User: What surface does this minibinder cover on its target, a CARD domain-containing protein from Aplocheiloidei fish?

Target: MSVFLLYFKPATFVDDKRAELIQRTSQIMAIVEELGKRVHPEAYSTIKAKKVPQEKMRQIYETTLRSGESAKAAFYDALKKHEPDLMEDLGMTGCF

Starting binder: SRAREIRREIARLELEYDRLTLQMAQVVADFRREMAALGDSPEGQREKARVRARDMARYRHLGRQEMRVADQIRALLRELARLQ

Computed backbone of the complex, before any changes:
């Protein structure tokens, strides 16, 4: 399957870059707000209560993103909006 | 029909996506060839730094175009799904 299919699969990117996104995403609550109703109230409370950004990100992956590819696509779009430089950098990993 | 028009546009955009992917691979290959040709003198090190910055910028530019094409395809796929 071509590289083209990889980039049309936001879920694949979000899954493949999980470690980097957990370590490097800073605009987490803005992303959670962008996700809106996809974040259940219980998950929102848990995410907000975590003190460490990496734990907030783990909770997003373990709750909201478990619902499937649609949630991962929304998360990808939120990441592009709130973390454009990070997303660009992750696309360049290993090339230069 | 509308669906047929959308599928044609998706096919066109898929070709553009592949073209951009090839161009980005070519930027990386050219970068590696040029780096291999440069020496380790102070002048060579300055040239290596310049080439790296230039080629990263070229890659970023193409990557942004590729992302825009992918966004267009995803939007059209969503529209196609609504017609079905």

Model: Its two helices lie across both ends of the target chain. Binder V27, V28, F31, M56 and Y59 gather around the target's terminal F96, with C95 and M92 nearby. Binder R64 and D71 form salt bridges with target E88 and K80, while binder Y17 and R74 meet target Y7 and P10. All structures and binding changes here are computed, not measured.

User: Binder D55, in helix 2, only grazes target F96. Does D55H raise, lower or preserve binding?

Model: It raises predicted binding, so this candidate becomes the reference, the best design so far and the base for further edits. H55 packs against F96, probably because a ring suits phenylalanine better than a carboxylate does.

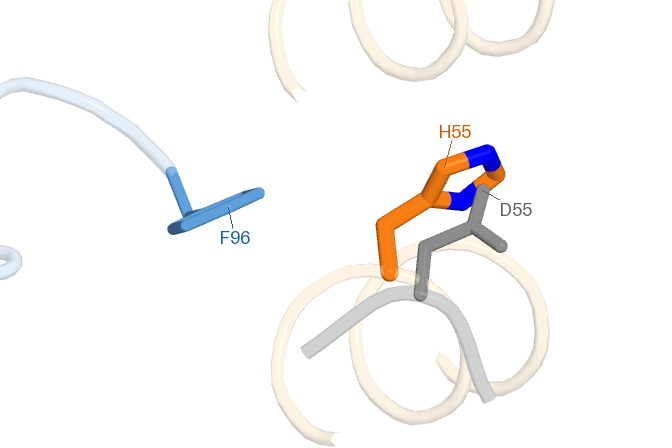
D55H beside target F96, with the old side chain gray, the new one orange and target residues blue. Dashes in these pictures mark polar contacts in a single prediction; the text follows the consensus of the predictions, so the two can differ.

User: Binder I10 has no lasting target contact, and R52 brushes F96. How is binding affected by I10M with R52Y?

Model: Very negatively, in the prediction, and both edits are dropped. No reliable pose emerges, so there are no new contacts to read, and either edit could be responsible.

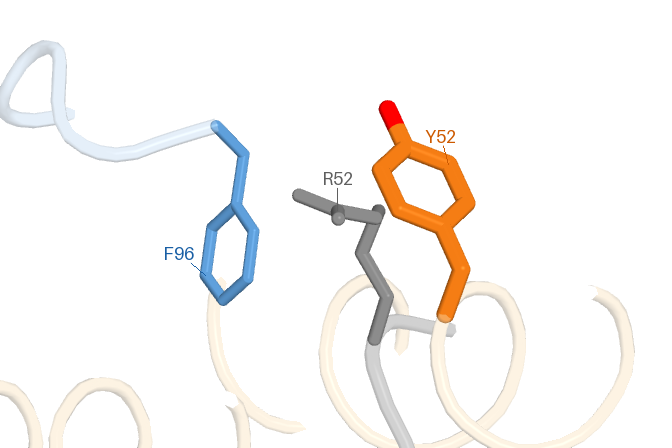
R52Y with target F96.

User: Binder I73, in helix 2, holds no steady contact. Can you help me understand what I73N does to recognition?

Model: Predicted recognition suffers, and the reference stays. N73 makes no lasting contact either, though the pose shifts and binder T21 meets target F4. The contacts don't explain the loss; asparagine may support the helix less well than a large hydrophobic residue.

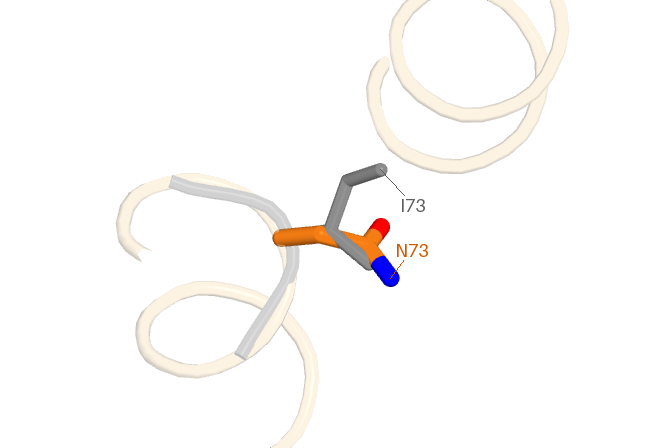
I73N, with the old binder laid onto the new pose and no target residue close enough to draw.

User: Binder R74 sits near the like charge of target K80. Claim: the R74M candidate binds better than the reference. Agree or disagree?

Model: Disagree; it's predicted to be about equal, and R74 stays. Methionine removes the like-charge pairing but finds no steady partner in this pose.

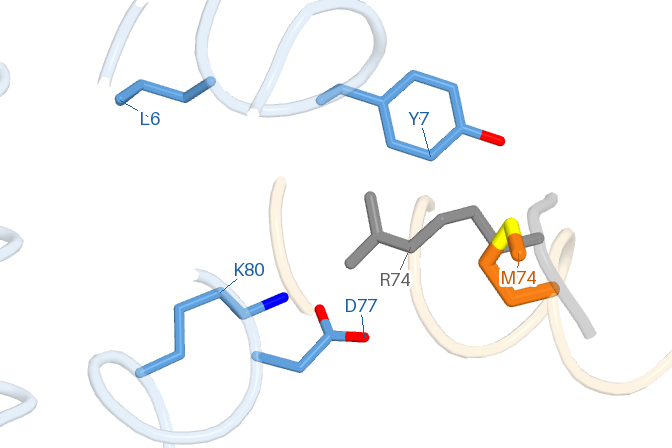
R74M with target L6, Y7, D77 and K80.

User: Back to binder I73, which has no regular partner. Does I73Y raise, lower or preserve binding?

Model: It preserves predicted binding and isn't adopted. Y73 packs against target F8 without a net gain. The position seems to tolerate a large ring better than a small polar group.

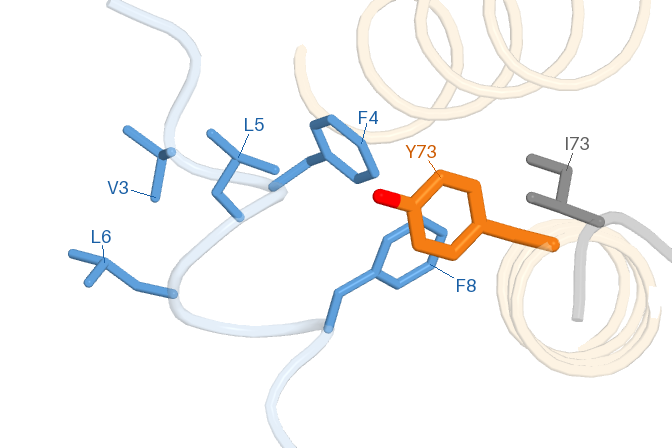
I73Y with target V3, F4, L5, L6 and F8.

User: Binder R32 skims target G94 and C95, and R60 rests on M92. How do R32E and R60K affect binding?

Model: Predicted binding falls sharply, so both arginines stay. The candidate has no dependable pose, and the charge reversal at 32 can't be separated from the shorter side chain at 60.

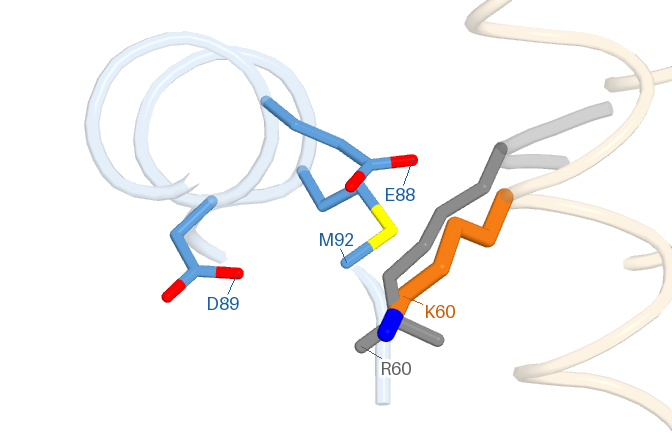
R60K with target E88, D89 and M92.

User: Binder V28 lies against target C95 and F96, while G63 has no steady contact. What do V28S and G63Y do to recognition?

Model: Modelled recognition improves, making this the reference. S28 gives up valine's contacts, but Y63 covers target E88, G91 and M92. The pose shifts: binder R60 gains a salt bridge to E88, Y59 meets C95 and A70 meets F4, while V27 leaves F96 and M56 leaves M92. Tyrosine plausibly fills the space over the target's small G91, although the two edits aren't tested apart.

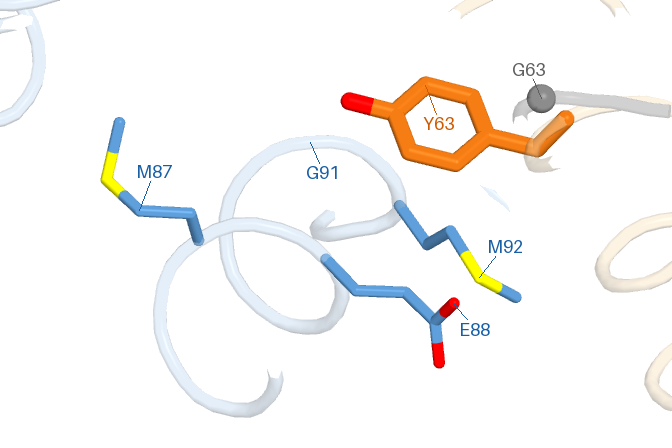
G63Y with target M87, E88, G91 and M92.

User: Binder M56 touches F96, and Y63 covers E88, G91 and M92. Claim: M56A with Y63K beats the reference. Agree?

Model: Disagree; it's predicted to bind far worse, and is discarded. No trustworthy pose forms. The edits remove hydrophobic packing at two sites at once, which may be more than the interface tolerates.

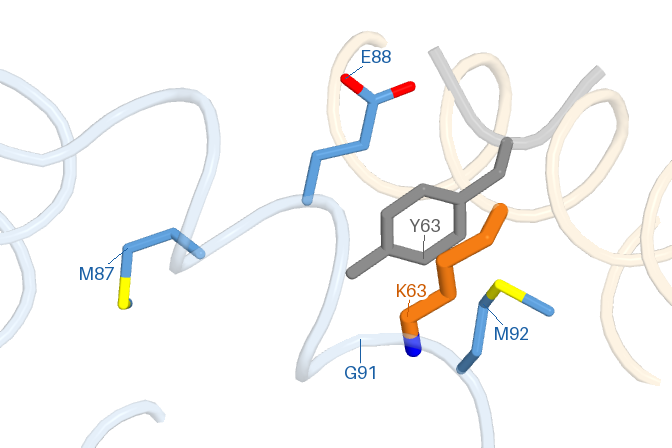
Y63K with target M87, E88, G91 and M92.

User: Neither binder S28 nor V69 keeps a target contact. Do S28L and V69A raise, lower or preserve binding?

Model: They raise it in the prediction, and both enter the reference. L28 restores packing on target C95 and F96, A69 stays out of contact, and binder Y63 loses M92. Leucine's fit to the hydrophobic tail is the likelier cause, but V69A may contribute.

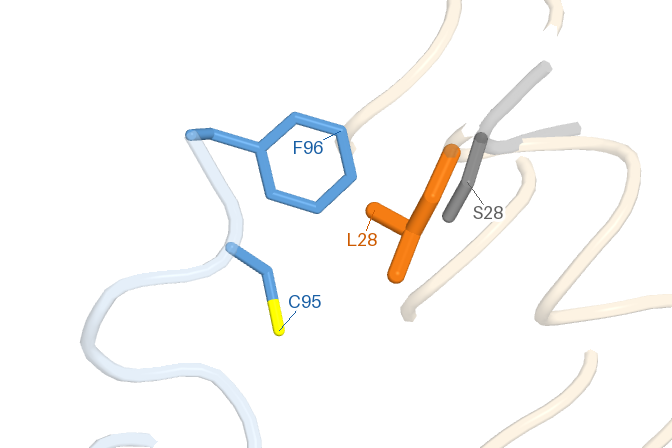
S28L with target C95 and F96.

User: Binder E14, in helix 1, sits against target S2 and hydrogen-bonds to it. How is binding affected by E14L?

Model: Negatively, by prediction, so E14 stays. L14 finds no steady partner, and binder Y17, D18 and M67 lose target F4, V3 and F8, respectively. Giving up the hydrogen bond with no replacement contact seems to loosen the target's N-terminal stretch.

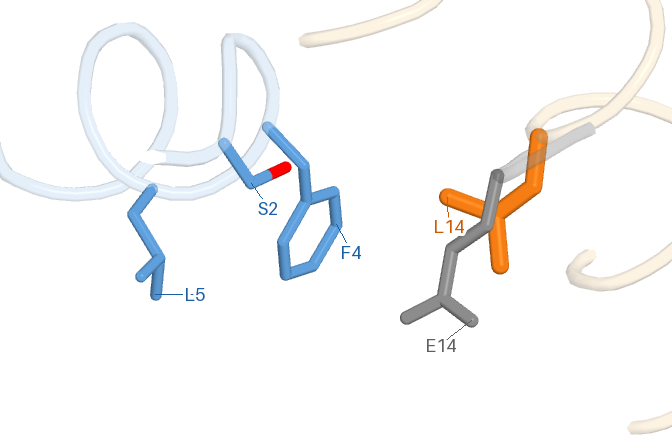
E14L with target S2, F4 and L5.

User: Binder M67 leans on target F8, and R78 just reaches D77. How do M67E and R78A affect recognition?

Model: Computed recognition looks essentially the same, and the reference stands. E67 forms salt bridges with target K9 and K80 and a hydrogen bond to Y76, while A78 has no lasting contact. The pose shifts, with binder Y17 reaching M1, Y63 reaching M92 and R74 reaching L6, but contacts with target S2, V3 and F4 are lost. The gains and losses may cancel.

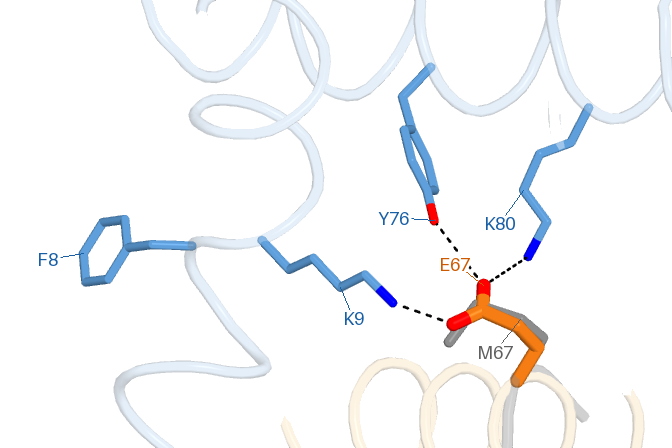
M67E with target F8, K9, Y76 and K80.

User: Binder E14 bonds to S2, and Y17 contacts F4 and F8. Claim: E14S with Y17L is the better binder. Agree?

Model: Disagree; it's expected to bind worse, and neither edit is kept. S14 has no steady contact, and L17 retains only F8. Binder M67 moves from F8 to Y7, D18 loses V3 and A70 loses F4. The smaller side chains probably leave the target's N-terminus less well held.

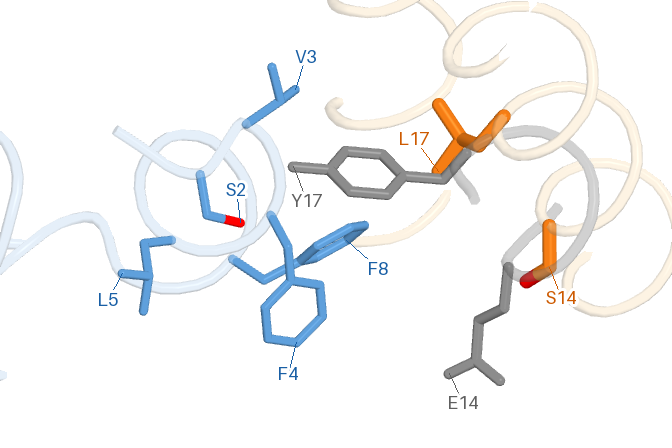
Y17L and E14S with target S2, V3, F4, L5 and F8.

User: Binder R60 lies along target E88 and M92, and D71 forms a salt bridge with K80. Do R60K and D71N raise, lower or preserve binding?

Model: They lower predicted binding greatly and are dropped. K60 keeps both contacts and binder M56 regains M92, but neutral N71 loses K80. Binder E14, Y17 and D18 also lose packing on target S2, F4 and V3. The missing salt bridge is a natural suspect, yet both candidates containing R60K fare very badly, so lysine isn't cleared.

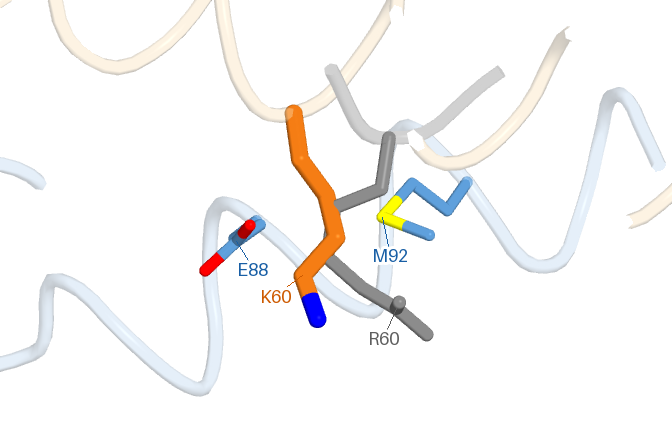
R60K with target E88 and M92.

User: Binder E14 bonds to S2, while R74 now contacts target F8 and P10 and pairs with D77. How is binding affected by E14I with R74M?

Model: Positively, in the prediction, and this becomes the reference. I14 packs against target F4, and M74 keeps F8. Binder D18 now hydrogen-bonds to S2 and the F4 backbone, and Y63 regains M92, though M67 loses F8 and A70 loses F4. Unlike leucine, isoleucine finds a new partner, which may offset glutamate's lost bond. R74M alone was neutral on an earlier reference, but the pose has since changed, so neither edit gets sole credit.

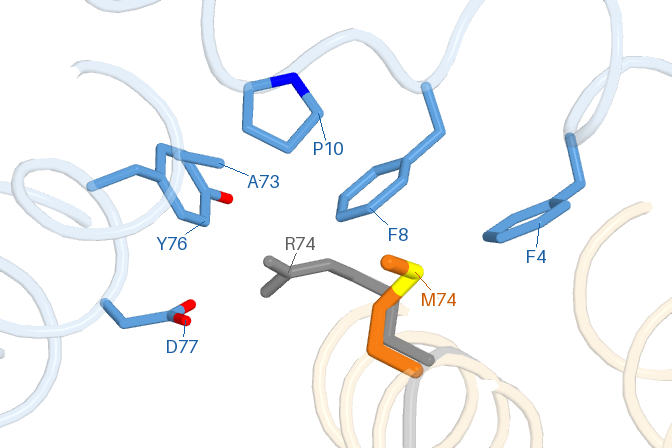
R74M with target F4, F8, P10, A73, Y76 and D77.

User: Binder R32 lightly touches target C95, and M74 rests on F8. What do R32Q and M74I do to recognition?

Model: Predicted recognition suffers badly, so the reference holds. Q32 has no steady contact, and I74 loses F8 and only brushes F4. Branched isoleucine may lack the reach of methionine or arginine. However, both candidates that replace R32 do very poorly, so it may matter more than its faint contact suggests.

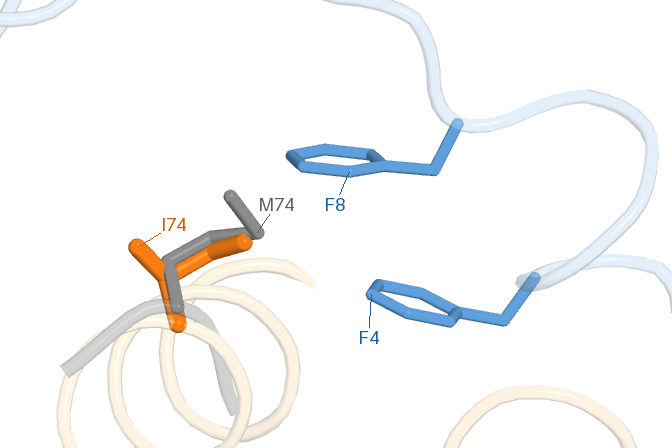
M74I with target F4 and F8.

User: Binder I14 contacts target F4, and M56 contacts F96. Claim: I14A with M56K improves on the reference. Agree?

Model: Disagree; modelled binding is far worse, and both are rejected. A14 loses F4 and just grazes S2. K56 contacts M92 and F96, but brings a charge to a hydrophobic patch. Either change could account for the drop.

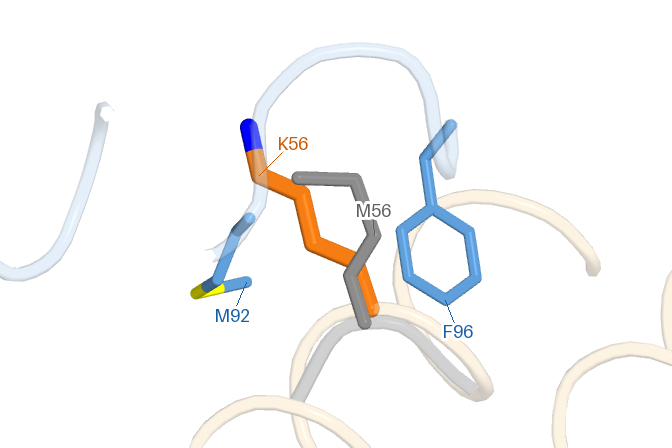
M56K with target M92 and F96.

User: Which design comes out best overall?

Model: The reference carrying E14I, V28L, D55H, G63Y, V69A and R74M relative to the start. It's predicted to bind far better than the starting design, with a confidently modelled interface.

Final binder: SRAREIRREIARLILEYDRLTLQMAQVLADFRREMAALGDSPEGQREKARVRARHMARYRHLYRQEMRAADQIMALLRELARLQ

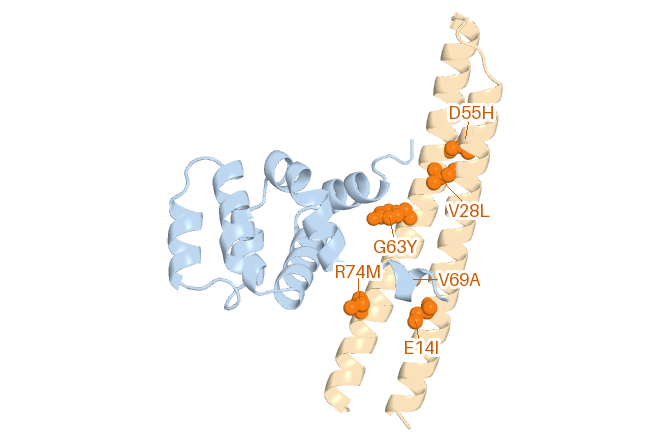
The whole final complex, with the target pale blue, the binder pale orange and side chains that differ from the start as orange spheres.

User: So what does this target want from a binder?

Model: The predictions favor hydrophobic cover at both ends of the target chain, with charge pairs between them. Target F96 is surrounded by binder L28, F31, H55, M56 and Y59, with R52 hydrogen-bonding to its backbone. The ring at 55 is the only gain traced to a single edit. Binder Y63 lies over target E88, G91 and M92, positive R60 and R64 pair with E88, and negative D71 pairs with K80.

At the N-terminal end, target F4 takes binder I14, Y17 and I73, and F8 takes A70 and the long, flexible M74. Binder D18 supplies hydrogen bonds to target S2 and the neighboring backbone.

The predictions argue against asparagine at binder position 73, and against replacing residue 14 with one that finds no partner. With less certainty, since these edits come in pairs, they discourage shrinking Y17, putting alanine or lysine at 56, lysine at 63 or isoleucine at 74, neutralizing D71, and replacing R32, R52 or R60. Extra contacts alone, like those of Y73 or E67, don't ensure better predicted binding.